# Designing a minibinder against an acyl-CoA thioesterase

The target is an acyl-CoA thioesterase from the Terrabacteria group, possibly a single domain of it.

Target sequence: MDIVPVTTRHLVKNADLNHHGTLFAGRMAEWFVETGLMAAAAFIPVENIVCLNIHNMVFKKPVQLGEIVKFTGKIVLAGRTSLIANICMRVGDTEIVNGFITYVNVGKNGRPIPHNVVIEATREEDIALQEQAKKLHR

Starting binder: GLEELKEALMQAQTQFLNVVVAAPGDEEGFRDELAEAERRVKAAFRELKSRYPDKEGAIQEQLIKLNFGFDLDDN

Folding the sequences together gives this model.
């Protein structure tokens, strides 16, 4: 399977702000997870997807009220029961956050179950992301 | 060292975010778990600022306040 990105966008509203008047990191994380979930949903039924872990989020600068944030998410590695997404958040051309999330395919009892997803990274950028994700998988 | 303290702070921040995205609503257990995660971020920050108060401590203080909204003045 070729790596296919998903894009989401959000307008930063007053309800999204922390006490200092900038976008709350927790709200960014929720949007981050939602984008990765949408990327995973291209491969397995959305009702079977559980977010196991955000591996890292590096916040480079604050985001202001009224800015439009763009998330790009893509599945870069498939384990036996897992999918690892890379998600990048930008305001305009400025990268604000980049990180990885592990999603798990689960059955009705909540137990992880195998999927048949195969991810083949062909572009240099995607190969590098897959190598990074391999270090997180174990 | 500095890089180790920065990594610990980053890991604490990430743990806080995992609590935010995993928990539903305003459950009492969620509030306790979130408070503990916040305390861990503050502790990791205090260690970093104690050892590197000048340039790096100030940078991290600003980033935490502006992205997480934590009140770090109680240190």
């Amino acid at each position: 399977m070729d790596i296919v990105p998903v894009t989401t966008r959000h307008l930063v509203k007053n309800a999204d702000l922390n006490h200092h008047g900038t976008l709350f990191a927790g709200r960014m994380a929720e949007w981050f997870v939602e984008t990765g979930l949408m990327a995973a949903a291209a491969f397995i039924p959305v009702e079977n997807i559980v977010c196991l872990n955000i591996h890292n989020m590096v916040f480079k600068k604050p985001v202001q009220l009224g800015e439009i944030v763009k998330f790009t998410g893509k599945i870069v590695l498939a384990g036996r029961t897992s999918l690892i997404a890379n998600i990048c958040m930008r305001v305009g051309d400025t990268e604000i956050v980049n990180g990885f999330i592990t999603y798990v395919n689960v059955g009705k009892n909540g137990r992880p179950i195998p999927h048949n997803v195969v991810i083949e990274a062909t572009r240099e950028e995607d190969i590098a992301l897959q190598e990074q994700a391999k270090k997180l998988h174990r | 060292g500095l890089e180790e303290l920065k990594e610990a702070l980053m890991q604490a921040q990430t743990q806080f975010l995992n609590v935010v995205v995993a928990a539903p609503g305003d459950e009492e257990g969620f509030r306790d778990e979130l408070a503990e995660a916040e305390r861990r971020v503050k502790a990791a920050f205090r260690e970093l600022k104690s050892r590197y108060p000048d340039k790096e401590g100030a940078i991290q203080e600003q980033l935490i306040k502006l992205n997480f909204g934590f009140d770090l003045d109680d240190n």

All structures and outcomes here are computed predictions, with no measured affinities behind them.

## Helix 1 and the C-terminal loop

The first design, N18L, scores about level with the start. It exchanges an amide in the binder's helix 1 for a hydrophobic side chain, but neither version docks convincingly, so there are no reliable contacts to compare. The start remains the running best.

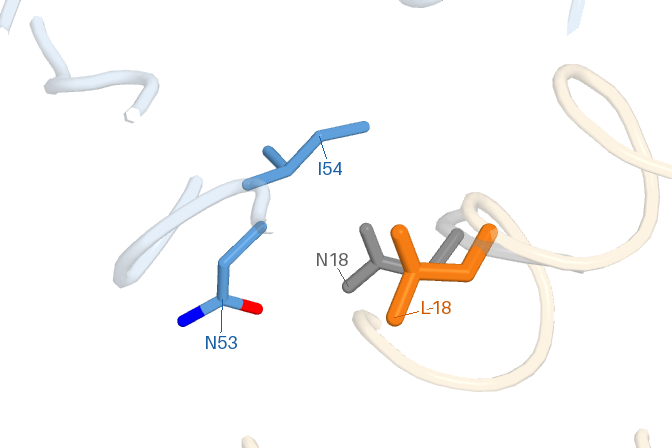
N18L near target Asn53 and Ile54, with the old side chain gray, the new one orange and target residues blue, as in all close-ups. Only one of the repeated predictions is pictured each time, with dashes for its possible hydrogen bonds; the text follows the consensus of the predictions, so the two can differ.

With L17Y, the design scores below the running best. A larger, aromatic residue enters helix 1, but the binder's placement stays uncertain and contacts cannot explain the drop.

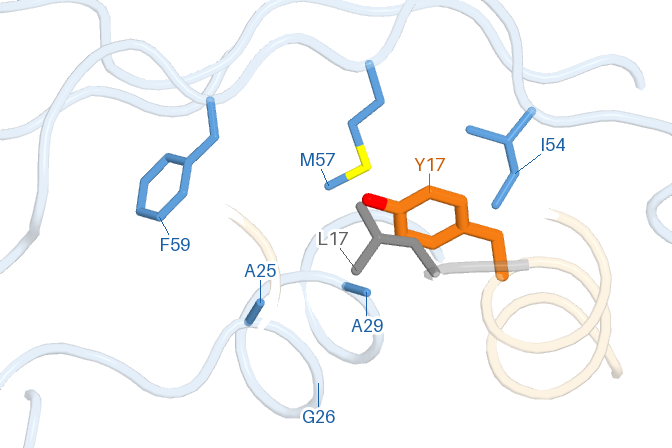
L17Y with target Ala25, Ala29, Met57 and Phe59.

G69H also scores below the start. It replaces a flexible glycine in the binder's C-terminal loop, again without producing a trustworthy binding mode to interpret.

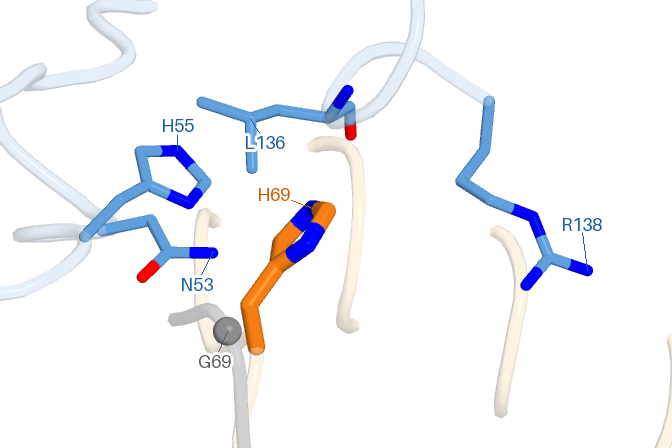
G69H near target Asn53, His55, Leu136 and Arg138, with the old binder superposed on the new pose.

## Helix 3 and its neighbouring loop

Together, L63M and N67W score far above the running best and replace it. The binder now docks with confidence. Its Met63, in helix 3, lies against target Phe59, Lys60 and Lys61.

One turn along, binder Trp67 nestles among target Leu23, Ala25, Met28, Phe59, Lys61, Pro62, Val63, Ile96 and Val97. Its side chain hydrogen-bonds to the backbone of target Lys61, while its main chain bonds to target Asn18 and Ala25. An indole suits this largely hydrophobic pocket, offering both a broad nonpolar face and an NH donor. It probably anchors the binder, although this design cannot separate the two mutations.

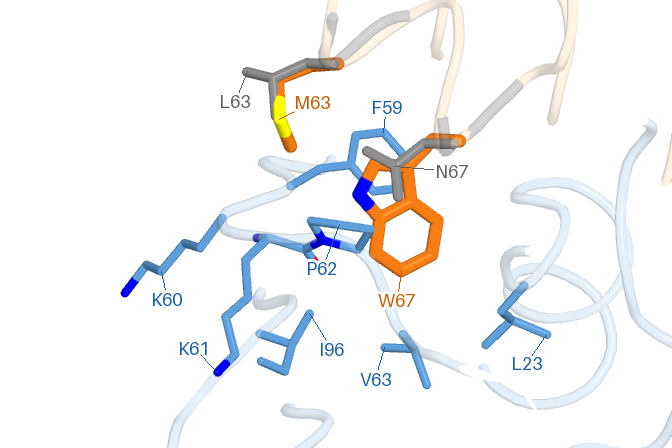
L63M and N67W among target Leu23, Phe59, Lys60, Lys61, Pro62, Val63 and Ile96.

Adding K65R and F70Y gives a design that scores far below the running best. Binder Arg65 rests against target His20 as the lysine did, and Tyr70, in the loop, only grazes it, like the phenylalanine. The losses lie elsewhere: binder Phe16 leaves target Phe24, and binder Trp67 loses its backbone bond to target Asn18. Either mutation could have shifted the fit.

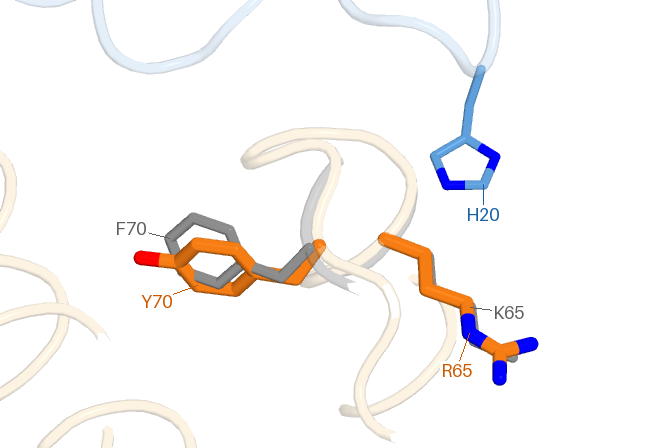
K65R and F70Y beside target His20.

## The loop after helix 1 and the nearby helices

G25A scores below the running best. The binder's loop glycine brushes target Glu30, whereas alanine makes no lasting contact. So small a contact change explains little; the loop may prefer backbone angles that glycine adopts more easily.

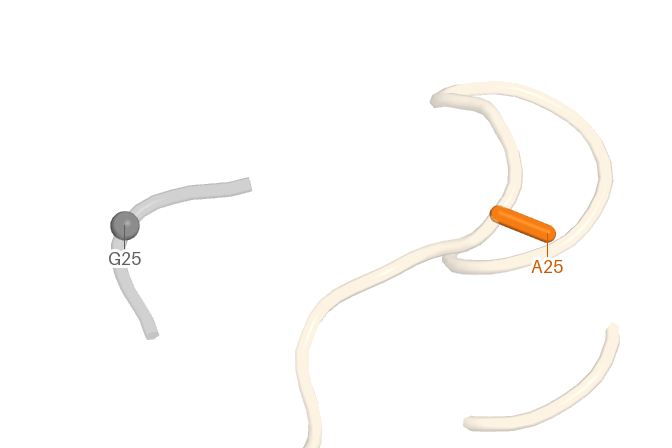
G25A, with the old binder superposed on the new pose and no target residue near enough to draw.

The pair N18R and F68Y scores far below the running best. In helix 1, binder Arg18 keeps the asparagine's packing and backbone hydrogen bond with target Ile54, and adds a bond to target Asn53. In helix 3, binder Phe68 touched target Ala25 and Phe59, but Tyr68 reaches only Ala25. A hydroxyl may be unwelcome in this nonpolar spot, though the arginine could share the blame.

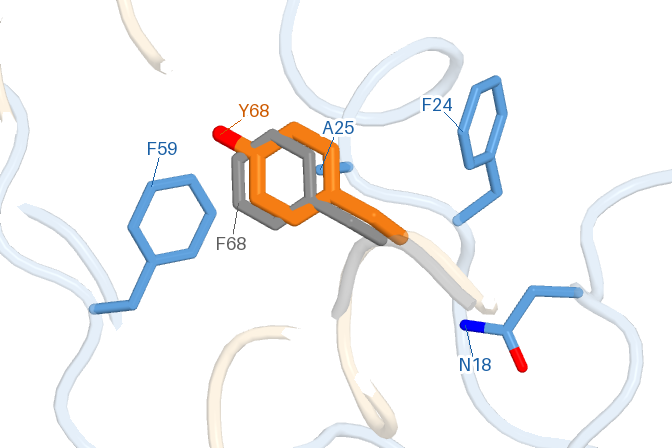
F68Y with target Asn18, Phe24, Ala25 and Phe59.

Combining Q13K with P24R scores below the running best. Binder position 13, in helix 1, has no persistent target contact before or after. Where binder Pro24 skimmed target Glu30, arginine lies against it and forms a salt bridge with target Glu34. Meanwhile, binder Val21 loses target Glu30 and binder Met63 loses target Lys61. A new salt bridge does not guarantee a better design.

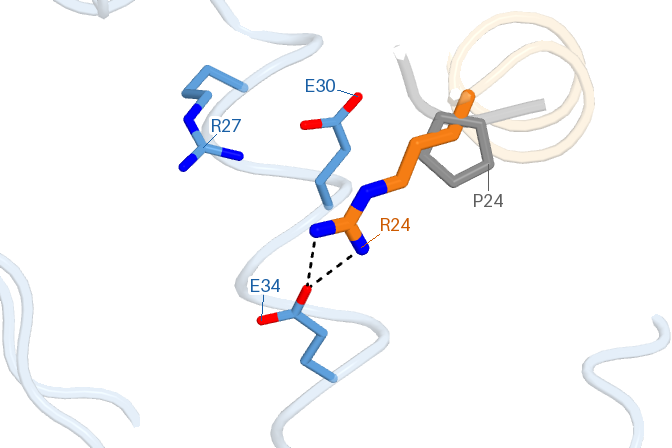
P24R with target Arg27, Glu30 and Glu34.

V21L with G25L scores far below the running best. Binder Val21, in helix 1, fits against target Ala29, Glu30, Val33 and Ile54; leucine retains only the first two, and binder Leu25 finds no stable partner. Binder Gln11 gains a hydrogen bond to target Asn56, but binder Phe16, Val20 and Lys65 all lose contacts. The longer side chain at 21 may displace the helix, or the loop may again miss its glycine.

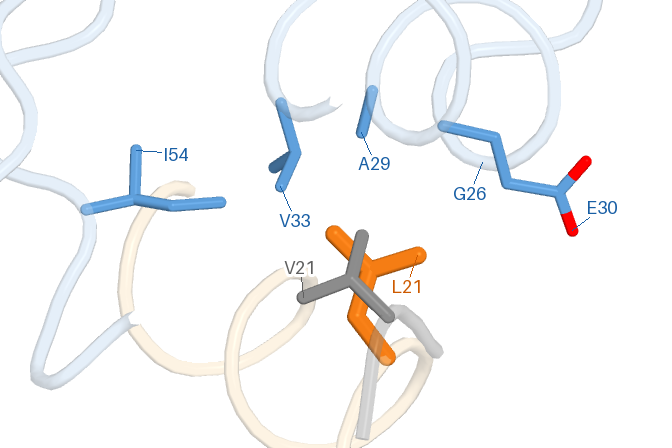
V21L with target Gly26, Ala29, Glu30, Val33 and Ile54.

## The end of helix 3 and the binder's loops

A design carrying F68L and G69E scores far below the running best. Previously, binder Phe68 met target Ala25 and Phe59, and binder Gly69 lay lightly against target Asn18, His19 and His20. Now the binder has no dependable placement. Removing the ring, crowding the glycine's site with a charged group, or both could be responsible.

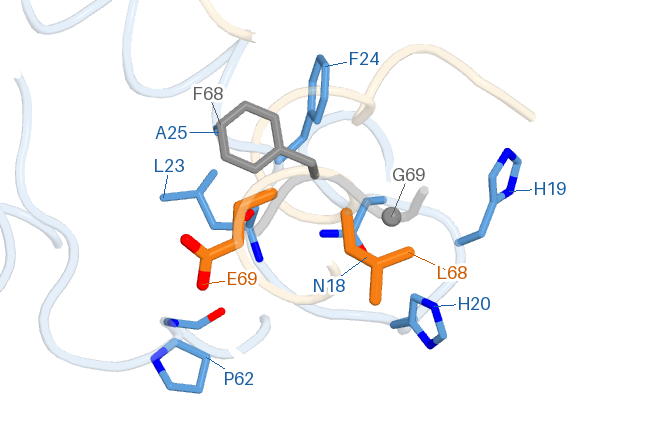
F68L and G69E near target Asn18, His19, His20, Phe24 and Ala25, with the variant superposed on the earlier design's pose.

On its own, F68T scores far below the running best. Threonine gives up the contacts with target Ala25 and Phe59 and only grazes target Asn18 and Phe24. A new contact between binder Met63 and target Pro62 does not compensate. This single mutation shows that Phe68 matters, probably because its large, wholly nonpolar ring fills the space beside target Phe59.

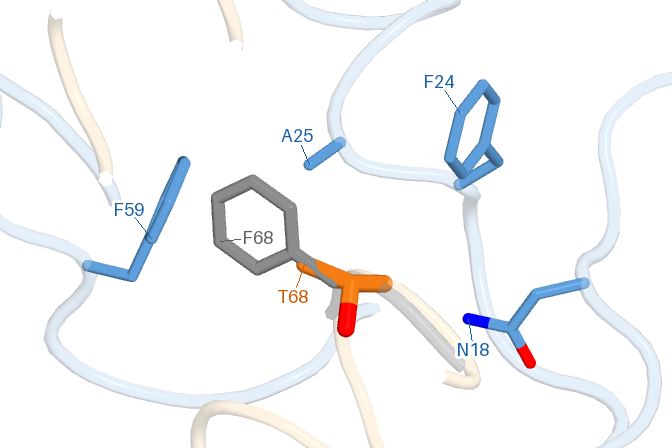
F68T with target Asn18, Phe24, Ala25 and Phe59.

P24K and D26N together score above the running best, and both are carried forward. Binder Lys24 turns proline's glancing touch into firmer packing against target Glu30 and forms a salt bridge with target Glu34. Binder position 26 has no regular contact in either form. Binder Val21 loses target Glu30, and binder Glu27 comes close to that like charge.

Adding a positive charge and removing a negative one plausibly suits this acidic patch. Yet Arg24 made the same contacts in a design that scored lower, so the salt bridge alone cannot explain the gain.

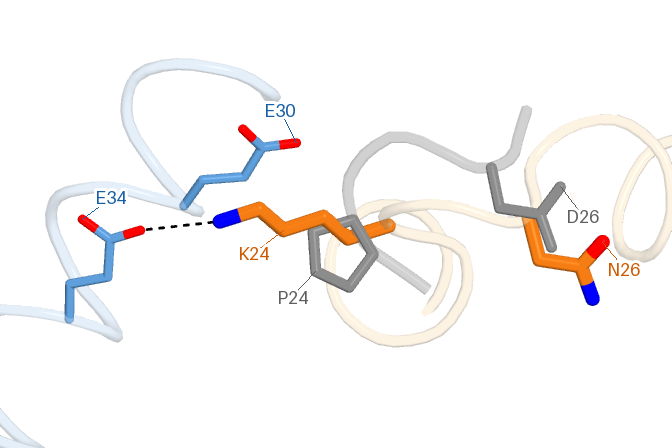
P24K and D26N near target Glu30 and Glu34.

With W67F, the design falls far below the running best. Phenylalanine still touches target Met28, Phe59, Lys61 and Pro62, and its main chain bonds to target Asn18 and Ala25. However, it loses packing with target Leu23, Ala25, Val63 and Ile96, and has no ring NH to offer the Lys61 backbone. Helix 1 contacts change too: binder Val20 and Val21 gain target Glu30, while binder Met10 and Thr14 lose target Asn56 and Ile54, respectively. The pocket appears to need tryptophan's size, its donor, or both.

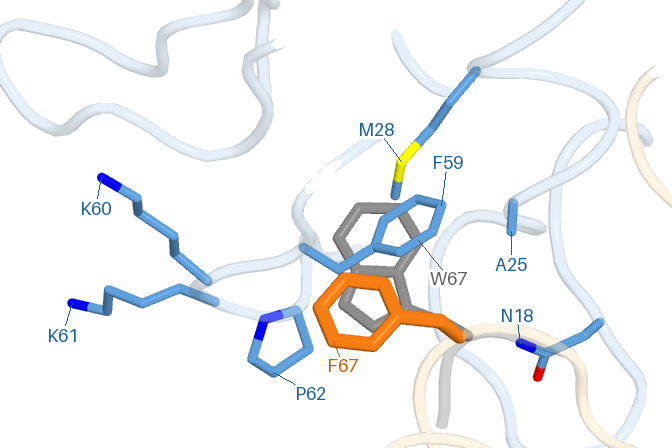
W67F with target Asn18, Ala25, Met28, Phe59, Lys61 and Pro62.

## Along helices 1 and 3

Q15M plus V20T scores below the running best. Binder Met15 loses the glutamine's faint contact with target Asn53, while binder Thr20 sits against target Gly26 just as valine did. Partly burying a hydroxyl could carry a cost, but the contacts do not settle the cause.

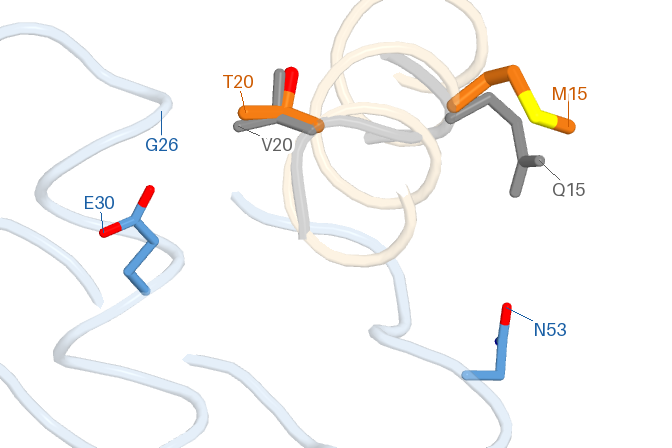
Q15M and V20T near target Gly26, Glu30 and Asn53.

T14I also scores below the running best. Binder Thr14 lies against Ile54 and His55 of a target strand. Isoleucine meets His55 and Asn56 instead, and binder Met10 loses target Asn56. A small polar side chain seems better suited here than extra hydrophobic bulk.

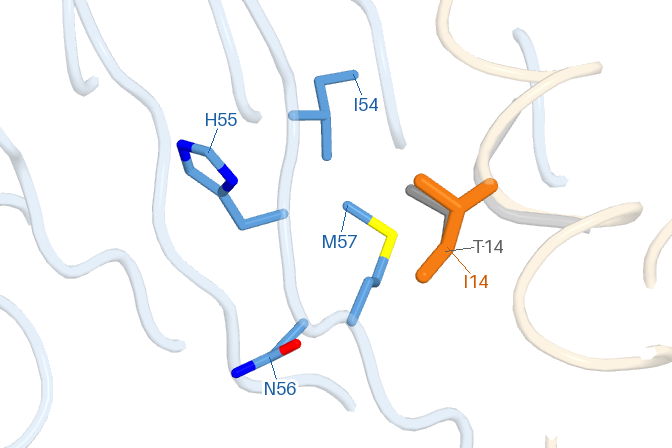
T14I with target Ile54, His55, Asn56 and Met57.

L66A scores above the running best and is kept. Like leucine, binder Ala66 touches target Pro62 and hydrogen-bonds through its backbone to target Asn18 and Thr22, so these contacts do not require the longer side chain. Binder Glu27 also no longer sits close to target Glu30. Relief of that repulsion, or an easier fit for helix 3, may explain the improvement.

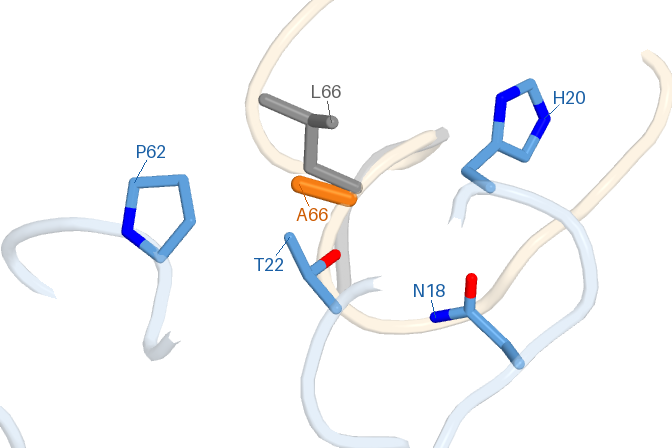
L66A with target Asn18, His20, Thr22 and Pro62.

## The complete interface

The best design overall carries P24K, D26N, L63M, L66A and N67W. It scores far above the start and has a confidently predicted interface.

Final binder: GLEELKEALMQAQTQFLNVVVAAKGNEEGFRDELAEAERRVKAAFRELKSRYPDKEGAIQEQMIKAWFGFDLDDN

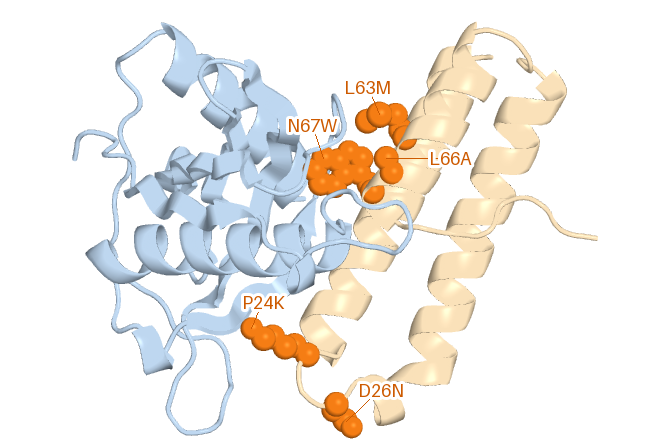
The final complex, with the target pale blue, the binder pale orange and side chains that differ from the start as orange spheres.

## What this target wants from a binder

The predictions favor tryptophan at binder position 67, filling the pocket around target Leu23, Met28, Phe59 and Val63 and bonding to the Lys61 backbone. Beside it, they favor phenylalanine at 68, against target Ala25 and Phe59. Alanine is preferred to leucine at 66, where the hydrogen bonds come from the backbone. Binder Met63 covers target residues 59 to 61, and binder Gly69 ends up bonding to target His19, though neither is tested alone in a confidently docked design.

Helix 1 supplies a second contact surface. Binder Leu17, Val20 and Val21 provide nonpolar contacts along the target helix spanning Ala25 to Val33. The polar binder residues Gln11, Thr14 and Asn18 hydrogen-bond to the target stretch from Asn53 to Met57. In the following binder loop, the predictions favor keeping Gly25 and pairing Lys24 with Asn26 near target Glu30, although the salt bridge to target Glu34 is absent from the final model.

The changes to avoid are a smaller ring at binder position 67, loss of the ring at 68, added hydrophobic bulk at 14 and replacement of the glycine at 25. Even a new hydrogen bond or salt bridge can accompany a weaker predicted interface, so each mutation should be judged by the fit of the whole binder.